# Substitutions in a minibinder against the CCDC22 coiled coil

A long helical surface offers a binder little in the way of a deep pocket. Its nonpolar side chains lie in narrow strips bordered by charged and polar residues, so the chemical problem is to cover those strips while accommodating their neighbors. The target here is CCDC22, a coiled-coil domain-containing protein from asterids, and the binder is a helical miniprotein of 93 residues. All structures and outcomes below are computed predictions that no experiment has tested.

Target sequence: MQVLTSPIIYLREALRKPLEDKKRSLEEVLRATKPQAQIKLQKLKEIEREIQSILTESDRREEELSQLSTELEKQPKLPSRSSYIERIKEITKNSRKQDVDIERIVKETRELQLESNSIQERLHRTYAVVDETVFREGKKDPVGRKAHKLLTSIHESFAQMSEQILATDRARRELADHEAKLAAMASRKVNVDKLQADLDAIRKDNDLLQQRLHNI

Starting binder: MRDFRELLRLLRSAGPSQAPLVDAIMIVMRAYYELYRVGDGFAEIFQKFLRNLESRGFDSERLRRAKKIVKRAADIAEPLEDDFREFEEFEEA

Here is the predicted structure of the unmutated complex.
Amino acid sequence: MQVLTSPIIYLREALRKPLEDKKRSLEEVLRATKPQAQIKLQKLKEIEREIQSILTESDRREEELSQLSTELEKQPKLPSRSSYIERIKEITKNSRKQDVDIERIVKETRELQLESNSIQERLHRTYAVVDETVFREGKKDPVGRKAHKLLTSIHESFAQMSEQILATDRARRELADHEAKLAAMASRKVNVDKLQADLDAIRKDNDLLQQRLHNI
Amino acid sequence: MRDFRELLRLLRSAGPSQAPLVDAIMIVMRAYYELYRVGDGFAEIFQKFLRNLESRGFDSERLRRAKKIVKRAADIAEPLEDDFREFEEFEEA
């Protein structure tokens, strides 16, 4: 529903709003803009590659940390009970805050995906109609022909940008999935720490009860 | 985007007899502007996500490199902001 009504509305607005005239040469401005748009697209691709590199290195580093953690667990560790409880409280508080932030990021991403889909559908339908109109009018004078050439060039550049936006969002989703795996691993570690604390408390109670029975 | 600015300048110089053509082109240019804004929004989300990773203890050279990449992308976008500000001003007139 929302996606399909936008081009019709924009076409009616375009026909009702005659725009100001101003004859200006745009060739120099557009020439400078086109290289900068391509630089921006290239930098987006670089960001995507770097995100993938970060994910790969994070996986390797996590495996190294897991191996070191396993070696460390072979040695008995008995931190103070109050220090242990304080650490668990802080880790739990930080994890809850991070979960709220992740939910907000996911919601914002979904909203941008819906907006992107709506815009791209409007652009697809609107461009086809406008391109034909500008081509027909362009046969009548040199200004119209120049406008058509510019519109075609702009459309090609933004089609490439649209593909890069999709690729960037794909990379973001992969990074979010990697983060979810790390969060699950951290949650398991907190659960193990909780179980150990409960076990220690039970042993303390049992020792006290055994002392009572022995003294009687 | 050089072609975008040139087209915008050409539309400013159009006469009243060309108004329906100008209006039609403006609809497409508006869609391009909106697509650019969505791309900027995705860049903001990447930055928020990287900060979230940092708060979870990802304080590494990888995270610092990712921050630099996002900053470079923002620096490249700066010249395009003028192009789209000019579009907004033209649309309001």

The binder's first helix lies along the target from V143 to I154, and its long second helix runs across the site from V134 to Q98. Each variant is made from the best design so far, called the template, and compared with it. Substitutions are always in the binder.

## D3A

Binder D3, in the first helix, rests against target L150 and I154 and hydrogen-bonds to S153. With alanine in its place, predicted binding is about the same, and the template stays.

A3 only grazes those residues. The binder shifts, its E6 losing a salt bridge to target K146 and its I69 reaching target T168. The hydrogen bond to S153 seems dispensable, perhaps because water can satisfy both partners.

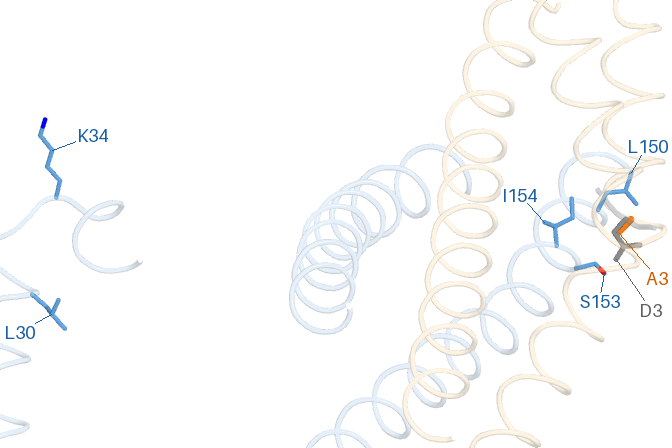
D3A beside target L150, S153 and I154, with the old side chain in gray, the new one in orange and target residues in blue. Only one of the repeated predictions is pictured each time, with dashes for its possible hydrogen bonds; the text goes by what most predictions agree on, which may be fewer bonds.

## S13N

S13, also in the binder's first helix, has no lasting contact with the target. Asparagine leaves the modelled interaction essentially unchanged and is not kept.

N13 is no more engaged than serine, although the pose moves and binder F49 meets target R172. Exchanging polar residues away from the interface probably offers little.

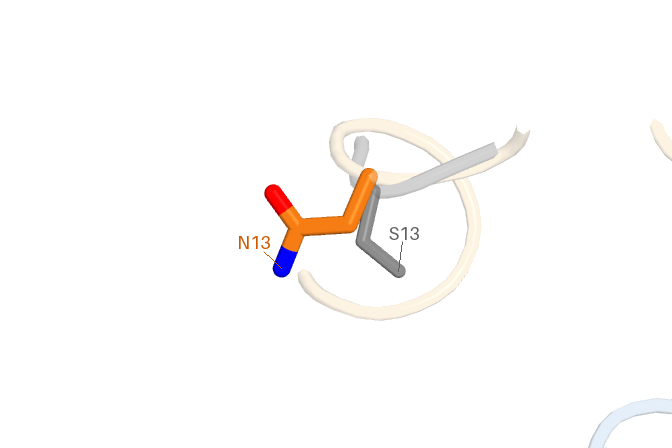
S13N, with the old binder overlaid on the new pose and no target residue near enough to draw.

## A73L

A73 sits in the binder's third helix and makes no consistent contact with the target. The leucine variant is predicted to bind more tightly and becomes the template.

L73 reaches target Q164, I165 and T168. As the pose adjusts, more of the third helix joins in: binder I69 meets target T168, I76 meets M161 and L80 meets F158. The likely explanation is that a larger nonpolar side chain spans a gap that alanine leaves open, burying surface along this stretch of the target.

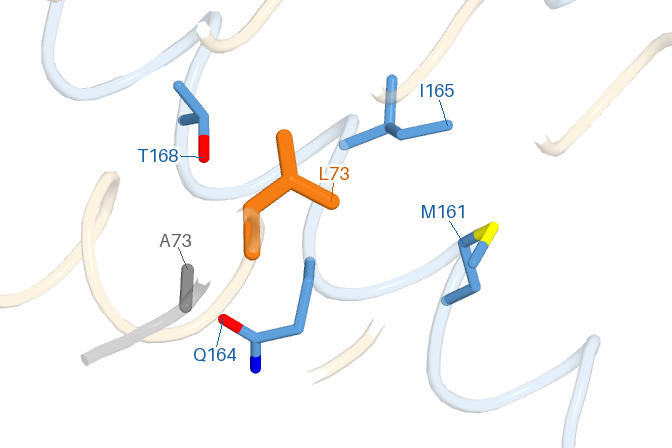
A73L near target M161, Q164, I165 and T168, with the old binder overlaid on the new pose.

## I45N

In the template, I45 of the binder's second helix leans on target I105. Asparagine makes no real difference to predicted affinity, so isoleucine remains.

N45 hydrogen-bonds to target E108, while binder K48 takes up contact with I105. The position borders both nonpolar and acidic surface, which may be why one kind of interaction can replace the other.

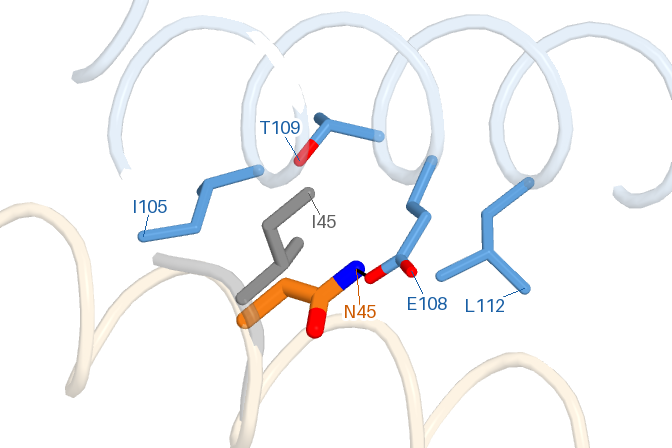
I45N near target I105, E108, T109 and L112, with the old binder overlaid on the new pose.

## Y32R

Binder Y32, in the second helix, nestles among target L123, I154, H155 and F158 and hydrogen-bonds to H155. When it becomes arginine, the modelled interaction gets weaker, and the variant is set aside.

R32 touches the same residues, but its hydrogen bond goes to the backbone of target L151, and binder M1 loses contact with F158. An aromatic ring probably suits this largely nonpolar hollow better than a flexible chain whose charge is costly to bury. Having the same neighbors does not guarantee an equally good fit.

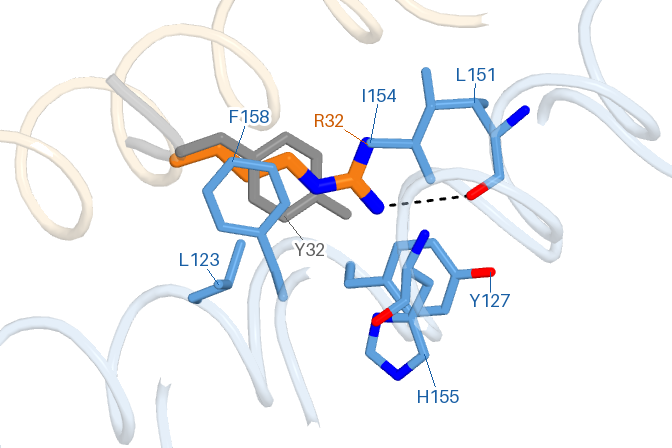
Y32R among target L123, Y127, L151, I154, H155 and F158.

## L7A

L7, in the binder's first helix, covers target A147, L150, L151 and I154. The alanine variant is predicted to bind about as well as the template, which is retained.

A7 merely brushes L150 and I154. The binder settles differently: its D3 and F4 leave target I154, while its L10 gains V143 and L21 gains A147. This rearrangement may offset the loss, though the contacts alone do not explain why removing so much side chain costs so little.

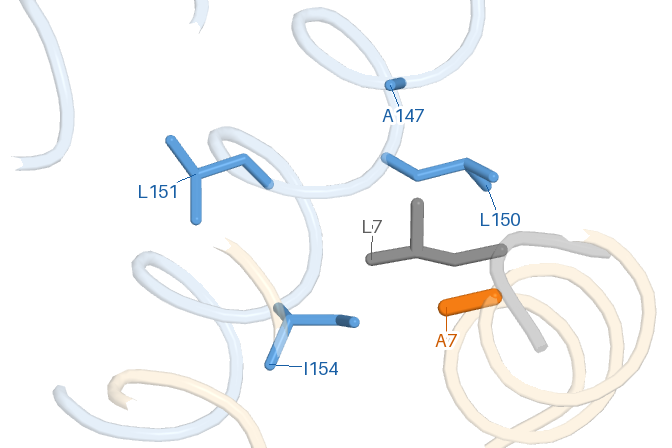
L7A facing target A147, L150, L151 and I154.

## L73F

Binder L73 lies against target Q164, I165 and T168. Phenylalanine brings no appreciable change in computed binding, and leucine stays.

F73 contacts target M161 and Q164 instead, while binder I76 loses M161 and L80 loses F158. The ring appears to supply comparable nonpolar coverage, partly by taking over from its neighbors, so the extra bulk yields no net gain.

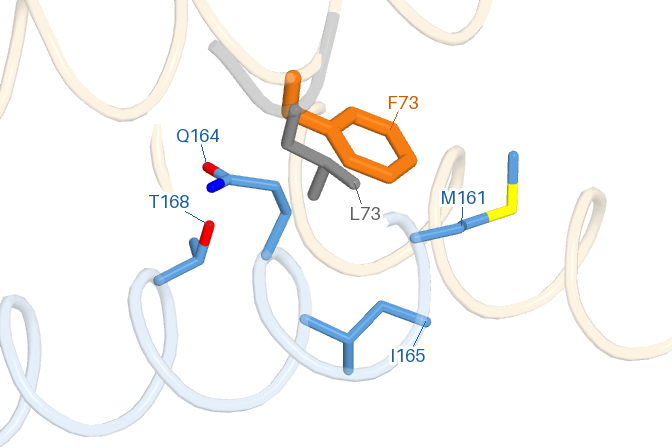
L73F alongside target M161, Q164, I165 and T168.

## A31E and L53Q

Both positions are in the binder's second helix, where A31 touches target L123 and L53 touches L175 and E179. With the two substitutions together, the modelled interaction gets stronger, and this variant is the new template.

E31 extends along target R122, L123 and T126 and forms a salt bridge with R122, replacing the one made by binder E34. Q53 hydrogen-bonds to target E179, while binder R56 loses its salt bridge to that residue. Each new side chain plausibly suits its charged neighbor, but neither is tested alone, so the gain cannot be assigned to either.

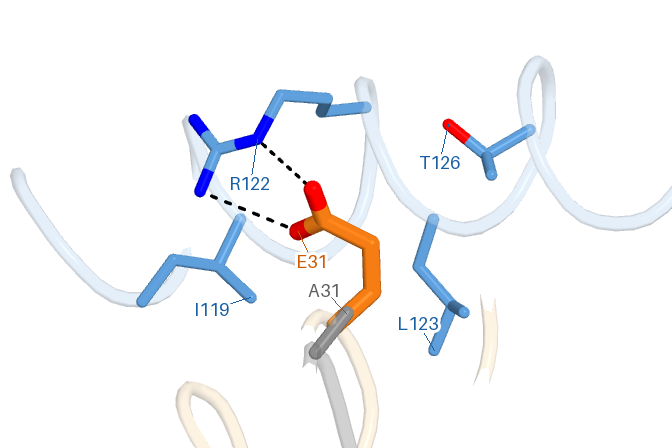
A31E, one of the paired substitutions, near target I119, R122, L123 and T126.

## L50R

L50, in the binder's second helix, makes only glancing contact with target L175. The arginine variant is predicted to bind much more weakly and is discarded.

R50 finds no stable partner on the target. The pose shifts, and binder F42 and F46 both leave target T168, although new contacts form elsewhere. Losing the slight touch on L175 hardly explains so large an effect. Leucine may instead help hold the binder's own helices in place, a role that a charged residue would fill poorly.

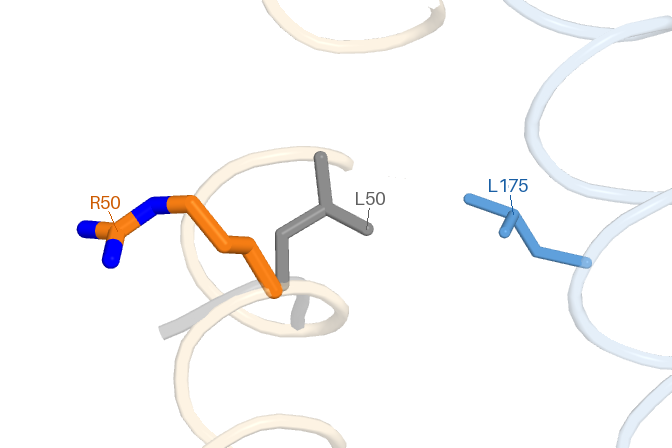
L50R next to target L175.

## E6D

Binder E6, in the first helix, contacts target K146 and L150 and forms a salt bridge with the lysine. Shortening it to aspartate leaves predicted binding about level, and the template is unchanged.

D6 keeps only the contact with L150. Binder R9 also ceases to sit near the like-charged K146, so a lost attraction may be balanced by a relieved repulsion, or the salt bridge may simply contribute little.

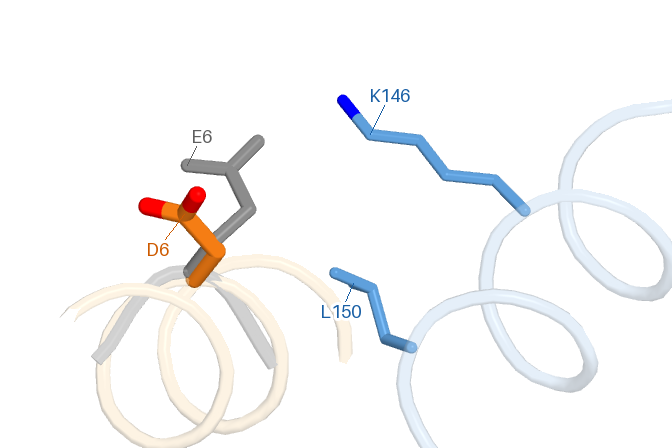
E6D beside target K146 and L150.

## D3A and I45N

These substitutions now return together on the current template, where binder D3 touches target L150 and I154 and hydrogen-bonds to S153, and I45 touches I105 and E108. The modelled interaction holds steady, and neither is carried forward.

As before, A3 has only faint contact and N45 hydrogen-bonds to target E108. Two changes that are neutral separately stay neutral in combination, suggesting that both positions are tolerant.

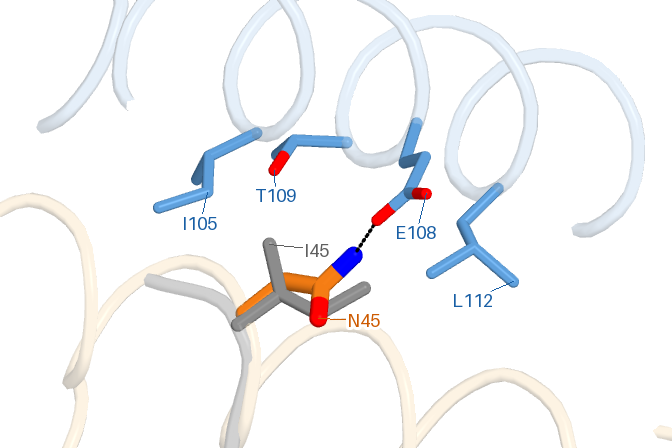
I45N, from the variant that also carries D3A, near target I105, E108, T109 and L112.

## L7M and V38N

Binder L7 meets target A147, L150 and I154, while V38, in the second helix, meets L112, E115, S116 and I119. Predicted affinity for the double variant is close to that of the template, which stays.

M7 keeps the leucine's contacts and adds target L151. N38 remains against S116 and I119 and hydrogen-bonds to E115, S116 and the backbone of L112. These bonds may only repay the cost of stripping water from the amide, though opposing effects of the two substitutions cannot be excluded.

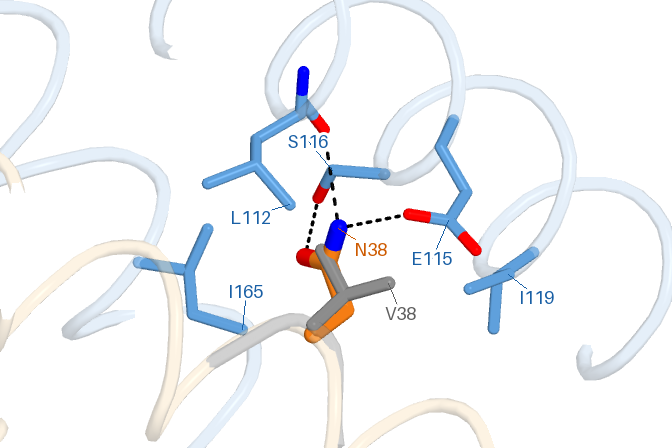
V38N, from the variant that also carries L7M, near target L112, E115, S116, I119 and I165.

## L73R

Here binder L73, still in contact with target Q164, I165 and T168, becomes arginine. The modelled interaction gets far weaker, so the template keeps leucine.

R73 has no persistent contact with the target, and the losses spread: binder E6 leaves target K146, E31 leaves T126 and V38 leaves I119. Taken with alanine, leucine and phenylalanine, this suggests that the position needs both reach and nonpolar character. Arginine has the length, but its charge probably favors solvent over the surface around I165.

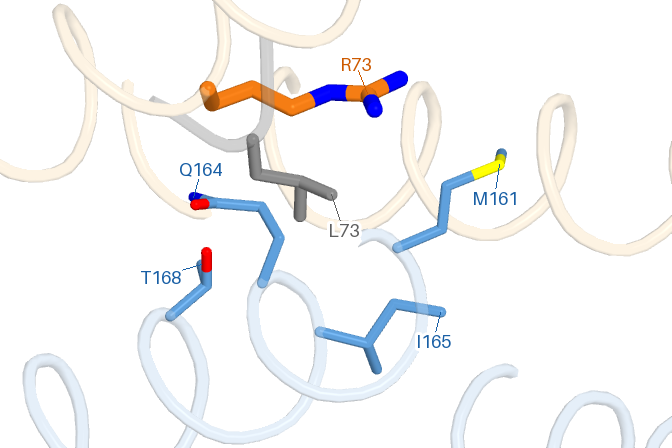
L73R near target M161, Q164, I165 and T168.

## G41R

G41, in the binder's second helix, scarcely reaches target L112. Arginine here is predicted to bind neither more tightly nor more weakly, and it is not adopted.

R41 lies against L112 and forms a salt bridge with target E108. The pairing is chemically sensible, but immobilizing a long, well-hydrated side chain may cost about as much as it returns.

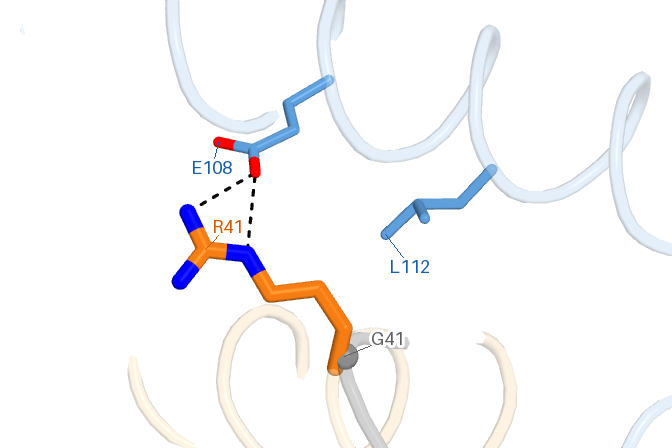
G41R beside target E108 and L112.

## F42V

Binder F42, in the second helix, spans target T109, T168, D169 and R172. Valine has little effect on the computed interaction, and the template stands.

V42 touches target L112 and T168, while binder F46 gains A171 and F49 gains L175. These nearby aromatic residues may compensate for the missing ring.

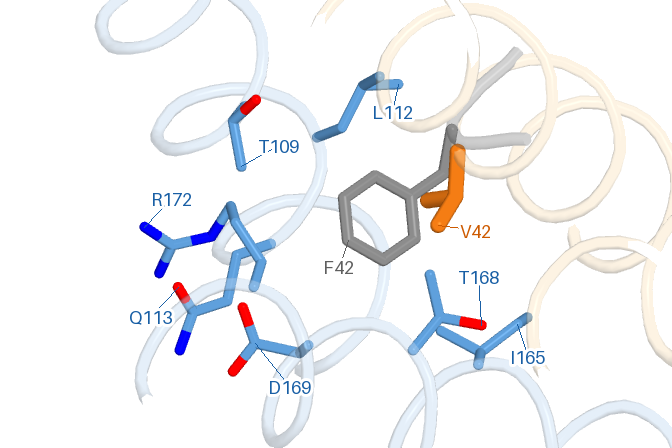
F42V among target T109, L112, Q113, I165, T168, D169 and R172.

## The resulting design

The best design carries A31E, L53Q and A73L. It is predicted to bind much more tightly than the starting binder, and its interface is modelled with confidence.

Final binder: MRDFRELLRLLRSAGPSQAPLVDAIMIVMREYYELYRVGDGFAEIFQKFLRNQESRGFDSERLRRAKKIVKRLADIAEPLEDDFREFEEFEEA

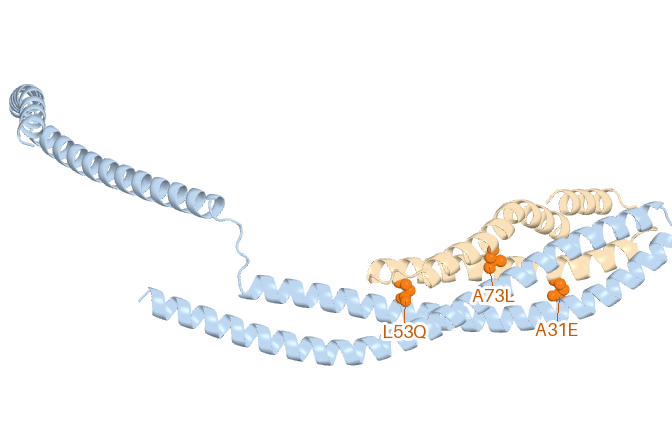
The final complex, with the target in pale blue, the binder in pale orange and side chains that differ from the start as orange spheres.

## What this target wants from a binder

The predictions favor nonpolar coverage of the target helix from F158 to T168. Binder position 73 is central to this and needs a sizable hydrophobic side chain, with leucine and phenylalanine performing similarly; binder I69, I76 and L80 extend the strip in the final model. At binder position 32, tyrosine is favored over arginine for the hollow formed by target L123, I154, H155 and F158. Binder L50 is worth preserving despite its slight contact.

Among the target's charged residues, the predictions favor binder E31 facing R122 together with Q53 facing E179, with support only as a pair. Binder positions 3, 6, 7, 13, 38, 41, 42 and 45 tolerate the substitutions tried, and new hydrogen bonds or salt bridges there bring no predicted gain. The change to avoid is arginine at binder positions 32, 50 and 73, where an aromatic or aliphatic side chain appears to hold the modelled interface together.